# Designing a minibinder for chorismate mutase

The target is chorismate mutase from Actinomycetes: MRSLVVGGAVLAMLGLGAPAQAEGALDPLVGSAAERVVLSDQVAAAKWGTDSPIEDPEREQQVLDGVAARAVELGLDPEEATRVFRDQIEASKLVQRGLHAYWTAHPDQQPTERPDLGEIRPELDRLGEAILVQLRDTDELRDGPSCTGHLLSAYAHTAHDLDALHQAALGRATPSICS

The starting binder is: MTAKELYKYIKENIDDLSFTEFVAANIELIKLSETSEDPEYALDEKFDDKLLDLRLEYSERQKKK

Modelled complex:
Amino acid sequence: MRSLVVGGAVLAMLGLGAPAQAEGALDPLVGSAAERVVLSDQVAAAKWGTDSPIEDPEREQQVLDGVAARAVELGLDPEEATRVFRDQIEASKLVQRGLHAYWTAHPDQQPTERPDLGEIRPELDRLGEAILVQLRDTDELRDGPSCTGHLLSAYAHTAHDLDALHQAALGRATPSICS
Amino acid sequence: MTAKELYKYIKENIDDLSFTEFVAANIELIKLSETSEDPEYALDEKFDDKLLDLRLEYSERQKKK
């Protein structure tokens, strides 16, 4: 009973019985999150071999404050937006730590060029804006009973092209989308 | 249900979870870890390793099918 109840309750709580979803209503949002996860490779390479930290709580808070302000401008709940964007930050750090650990263990695979963070930031900003707009555009769907089905479909569509590290990071990027 | 209990469930049933069920279970595990009182399952760098290990194991097992 205990094991069966735990397993059944988890699947039922996640809405896996929702109607079949043919369209990718959350594909743009999950796709933008995946692009940001992949862009973290360049962020990791830019920091590699420098004293720039992966964990930077003060800078992370500055990012979240900006997200909250922009969410208000878009008519999106700023608390919801910052929860989703905290997940984006954590997913990026997961990629960066994973790559730094890999390069530490395999020095012959480390990056040979250091990307310029100044050239990466405009793309990070574009993706952040896209995510906020996509959250706004899907607000009603994300509160409804079909959200989990759309999320899992979008994940499956997006994950096809990702390796295990980036798939794990995409999972970390998405837990607040339907909440 | 705790993060530890769900992690154990995923590990014990990994061959029986469809891709969709596996992803859904991992997302729930992250949510449970946000409030976990067990330091082994708190959302931190060690937890990120658990997520990656689960994904690697799942991928390996799917290749054998």

Nothing here is measured in the lab: all structures and binding effects are computational predictions.

1. What happens on mutating the binder's arginine 55 to histidine, in helix 3? The candidate is predicted to bind much better and becomes the parent. Arginine packs against target Ala164 and Gln167 and hydrogen-bonds to the latter. Histidine gives up that bond but keeps the packing and adds Ala168, while binder Phe19 and Leu51 also gain contacts. A compact ring probably suits this alanine-rich surface better than a long, charged chain.

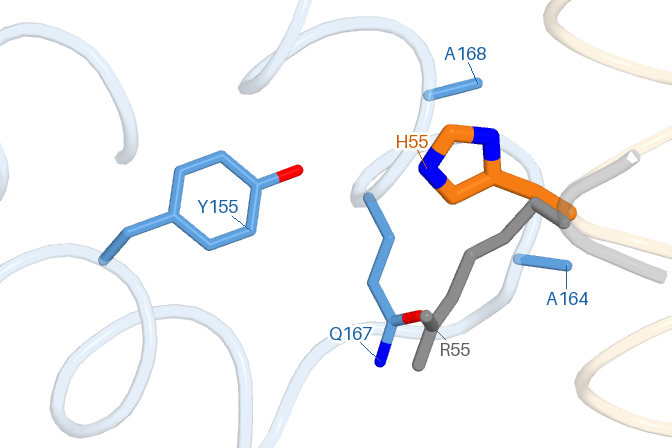
Arginine 55 to histidine near target Ala164, Gln167 and Ala168, with the old side chain gray, the new one orange and target residues blue. Each close-up shows one of several predicted models, with close polar atoms joined by dashes; the text follows the consensus of the predictions, so the two can differ.

2. How does threonine 20 to proline fare in helix 2? It is predicted to be deleterious, so the parent stays. Threonine rests against target Leu152, which proline only grazes. The weaker packing may explain the result.

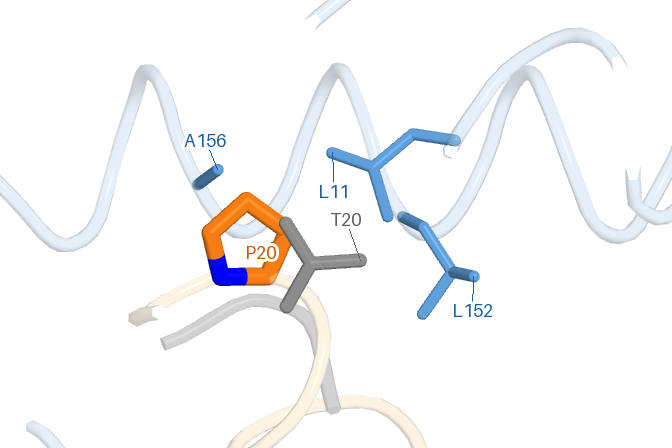
Threonine 20 to proline, with target Leu152 and Ala156.

3. What about reversing a charge in helix 3, with glutamate 45 to arginine? The mutation is predicted to be neutral and is not kept. Both residues pack against target Arg97, but glutamate's salt bridge gives way to two positive charges side by side. That salt bridge apparently contributes little.

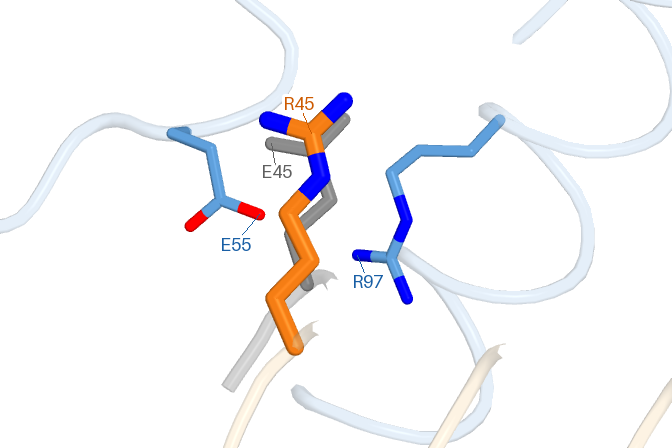
Glutamate 45 to arginine, with target Glu55 and Arg97.

4. Does threonine 20 to valine make a difference? The candidate performs about like the parent in silico, and threonine stays. Valine has a similar branched shape and preserves the contact with target Leu152. Together with the proline result, this suggests that packing matters here more than the hydroxyl group.

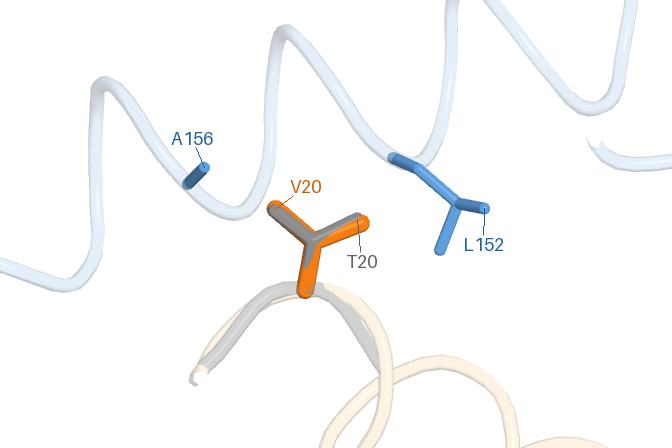
Threonine 20 to valine near target Leu152 and Ala156, with the old binder overlaid on the new pose.

5. What does aspartate 48 to methionine do in helix 3? The modelled interface deteriorates, and the mutation is dropped. Aspartate packs against target Leu94 and forms a salt bridge with Arg97, despite lying near the like-charged Glu90. Methionine touches Leu94 and Arg172 but cannot pair charges, and the binder shifts position. The hydrophobic contact seems a poor exchange for the salt bridge.

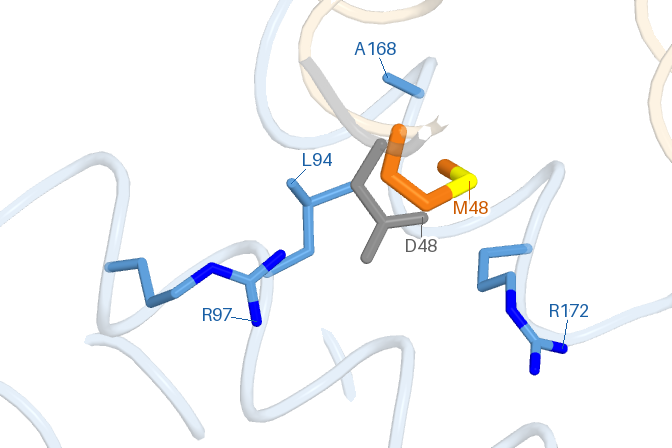
Aspartate 48 to methionine near target Leu94, Arg97 and Arg172, with the old binder overlaid on the new pose.

6. How does the binder respond to phenylalanine 19 to valine, in helix 2? This candidate is predicted to bind worse and is set aside. The phenylalanine ring spans target Tyr155, Ala156, Ala159 and Gln167, whereas valine makes no lasting contact. It is probably too short to cover this largely hydrophobic patch.

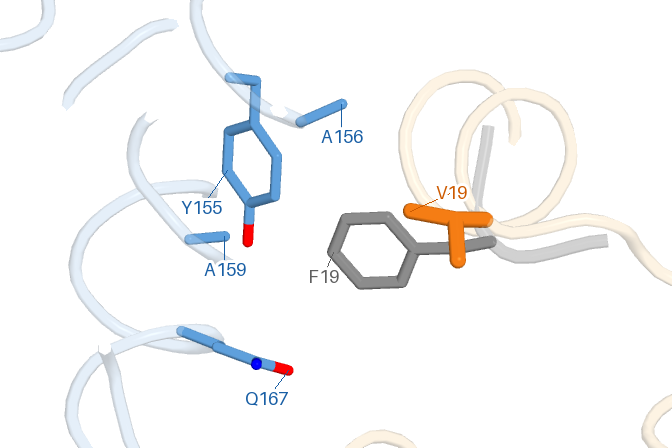
Phenylalanine 19 to valine, with target Tyr155, Ala156, Ala159 and Gln167.

7. What comes of leucine 51 to tryptophan, in helix 3? It is expected to reduce affinity sharply, so leucine stays. Leucine packs against target Ala168 and Arg172. Tryptophan trades Arg172 for Gly171, keeps Ala168 and hydrogen-bonds to its backbone. These contacts do not explain the drop, though the bulky ring may be hard to accommodate.

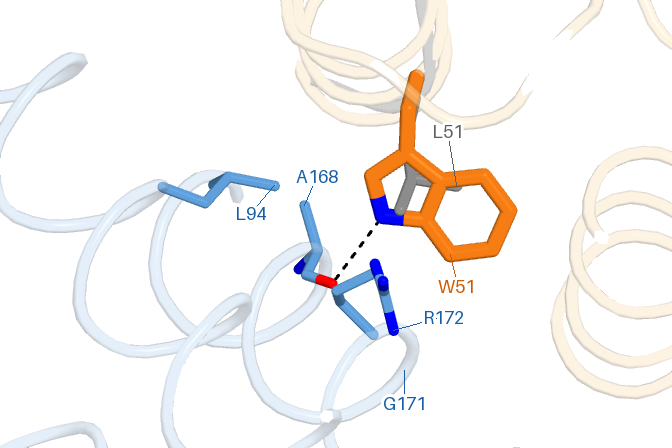
Leucine 51 to tryptophan, with target Ala168, Gly171 and Arg172.

8. And aspartate 48 to proline? The candidate underperforms badly in silico and is discarded. Proline only brushes target Leu94 and Arg172, the binder shifts, and both position 48 and binder Glu45 lose their salt bridges to target Arg97. As with methionine, the missing charge is a likely cost, and proline may also distort helix 3.

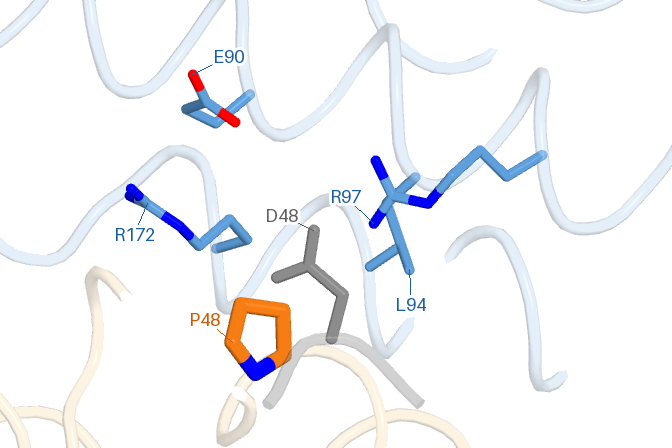
Aspartate 48 to proline, with target Glu90, Leu94, Arg97 and Arg172.

9. What is the effect of asparagine 26 to tyrosine, in helix 2? The modelled interface improves, making this the new parent, with His55 retained. Asparagine has no stable contact with the target. Tyrosine packs against target Ala168 and Gly171 and hydrogen-bonds to the Ala168 backbone, while binder Leu51 loses its contact with that alanine. These small target residues plausibly leave room for a ring to approach the main chain.

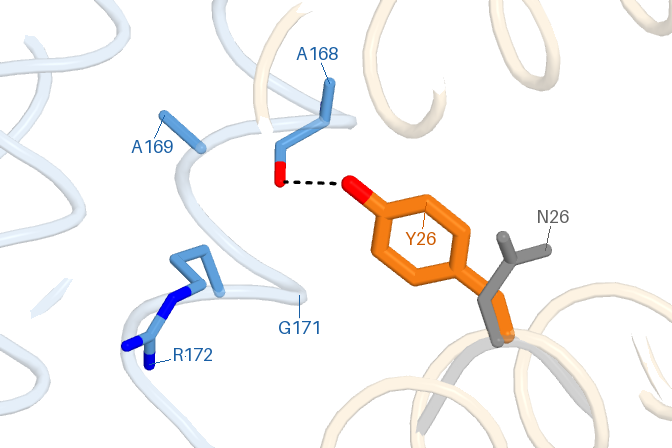
Asparagine 26 to tyrosine near target Ala168 and Gly171, with the old binder overlaid on the new pose.

10. How does tyrosine 9 to proline play out in helix 1? It is predicted to be strongly deleterious and is not adopted. Tyrosine makes no lasting target contact, and proline merely grazes target Met13. Elsewhere, contacts rearrange, with binder Asp48 leaving target Leu94 and binder His55 leaving target Ala164. Proline may disrupt helix 1 and unsettle the helices that face the target.

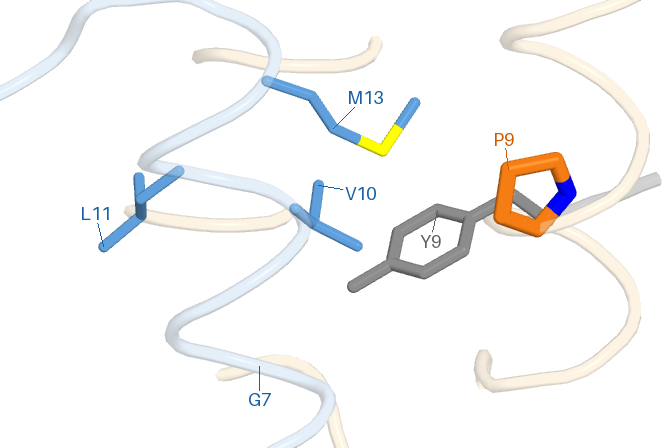
Tyrosine 9 to proline, with target Val10, Leu11 and Met13.

11. What happens with leucine 51 to tyrosine? Predicted binding is far worse, and the parent is unchanged. In this parent, leucine packs against target Leu94. Tyrosine finds no stable contact, and binder Thr20 and Asp48 lose packing too. Given the tryptophan result, position 51 seems ill suited to large aromatic side chains.

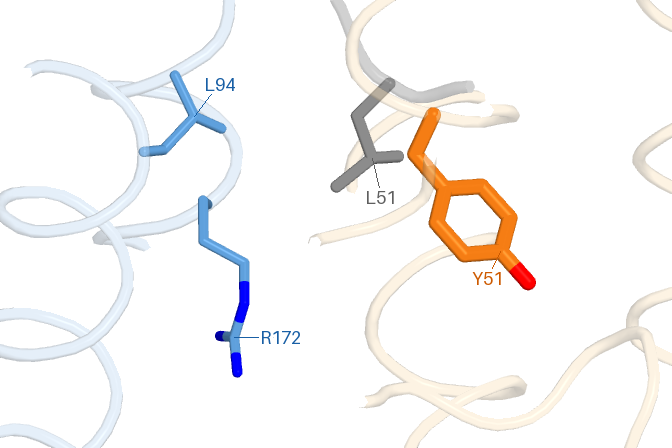
Leucine 51 to tyrosine, with target Leu94 and Arg172.

12. What does serine 59 to methionine bring to helix 3? The candidate underperforms in silico, so serine remains. Serine hardly reaches target Ala164, while methionine packs against Asp163, Ala164 and Gln167. However, binder His55 loses its Ala164 contact, so methionine may be competing with a neighbor for the same surface.

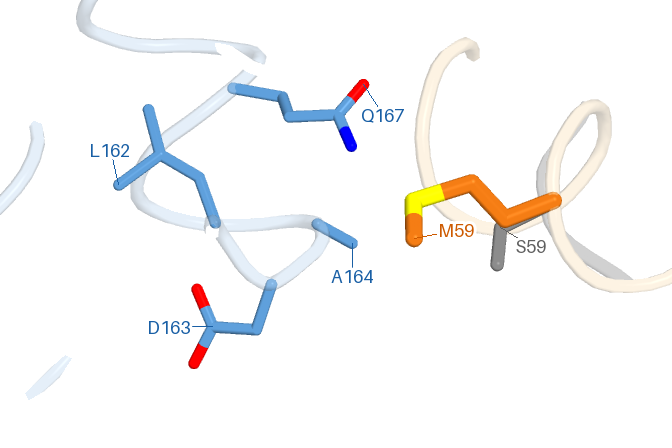
Serine 59 to methionine, with target Asp163, Ala164 and Gln167.

13. How does tyrosine 26 to leucine compare? It is expected to reduce affinity greatly, and tyrosine is kept. Leucine loses the packing against target Ala168 and Gly171, along with the backbone hydrogen bond. The binder shifts, and its Phe19, Val23 and Ile27 each lose a contact. Since asparagine also falls short, tyrosine's reach and hydroxyl group probably help anchor helix 2.

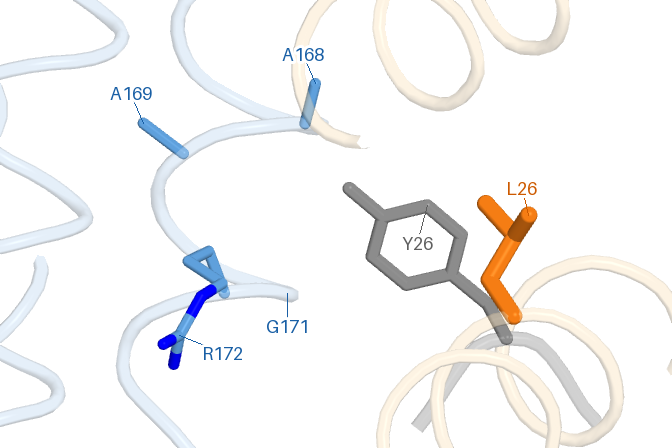
Tyrosine 26 to leucine, with target Ala168, Gly171 and Arg172.

14. What follows from leucine 6 to histidine, in helix 1? The modelled interface deteriorates markedly, and the mutation is left behind. Neither residue makes lasting contact with the target, and the only loss is binder Lys31 packing against target Pro175. That hardly explains the result, though a polar ring might disturb the binder's own hydrophobic packing.

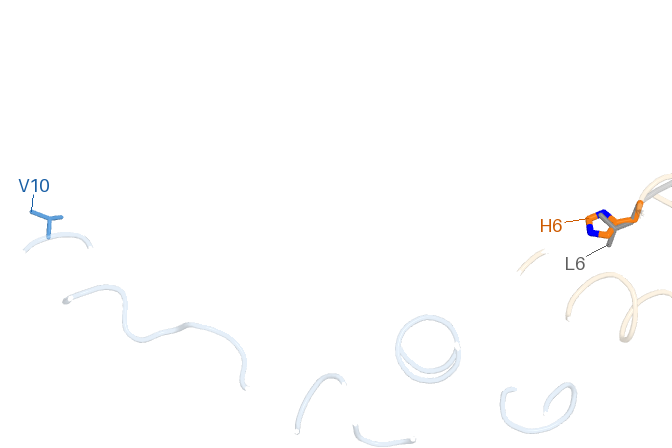
Leucine 6 to histidine, with target Val10.

15. What about histidine 55 to phenylalanine? The mutation is predicted to be beneficial and is carried forward. Phenylalanine keeps histidine's contacts with target Gln167 and Ala168 but releases Ala164. Binder Leu43 and Asp48 gain packing against target Arg172, and binder Asp49 forms a salt bridge with target Arg97, while helix 2 loses some contact with target Leu152 and Ala156. The progression from arginine through histidine to phenylalanine suggests that this site prefers a nonpolar ring.

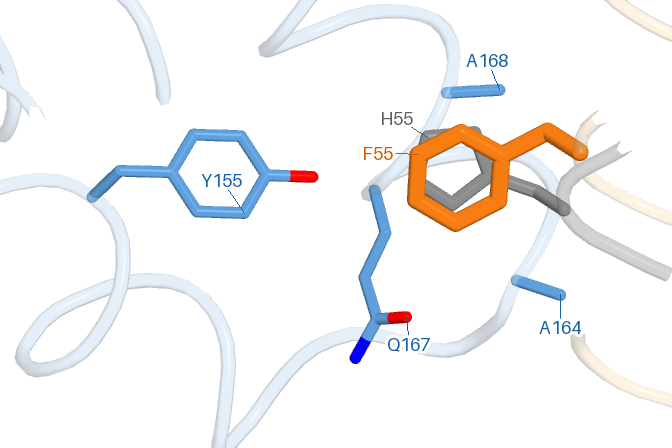
Histidine 55 to phenylalanine, with target Ala164, Gln167 and Ala168.

The best design combines asparagine 26 to tyrosine with arginine 55 to phenylalanine. It has a confidently modelled interface and is predicted to bind far better than the start.

Its sequence is: MTAKELYKYIKENIDDLSFTEFVAAYIELIKLSETSEDPEYALDEKFDDKLLDLFLEYSERQKKK

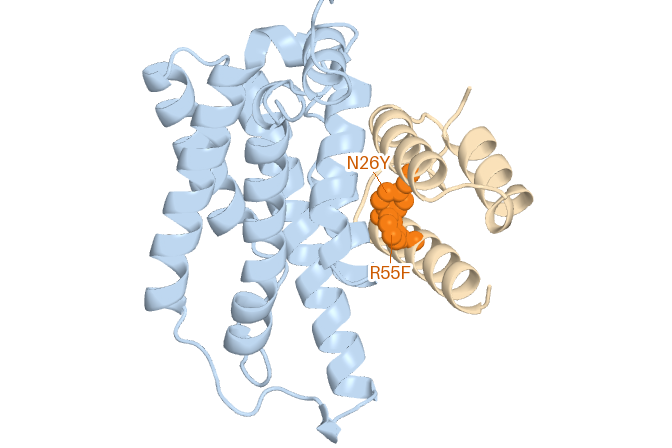
The final complex, with the target pale blue, the binder pale orange and side chains that differ from the start as orange spheres.

For this target, the predictions favor three aromatic side chains on binder helices 2 and 3. Phe19 covers target Tyr155, Ala159 and Gln167, Tyr26 lies against target Ala168 and Gly171 with a backbone hydrogen bond, and Phe55 packs against target Gln167 and Ala168. Around them, binder Ile27 and Ile30 meet target Pro175, and binder Leu52 meets target Leu94 and Leu165, although these positions are untested.

The predictions also favor aspartate at binder position 48, which pairs with target Arg97 in earlier designs and Arg172 in the best one. Position 45 tolerates a charge reversal, and position 20 accepts threonine or valine. The changes to avoid are smaller aliphatic residues at 19 or 26, large aromatics in place of Leu51, methionine at 48 or 59, histidine in place of Leu6, and proline at helical positions 9, 20 and 48.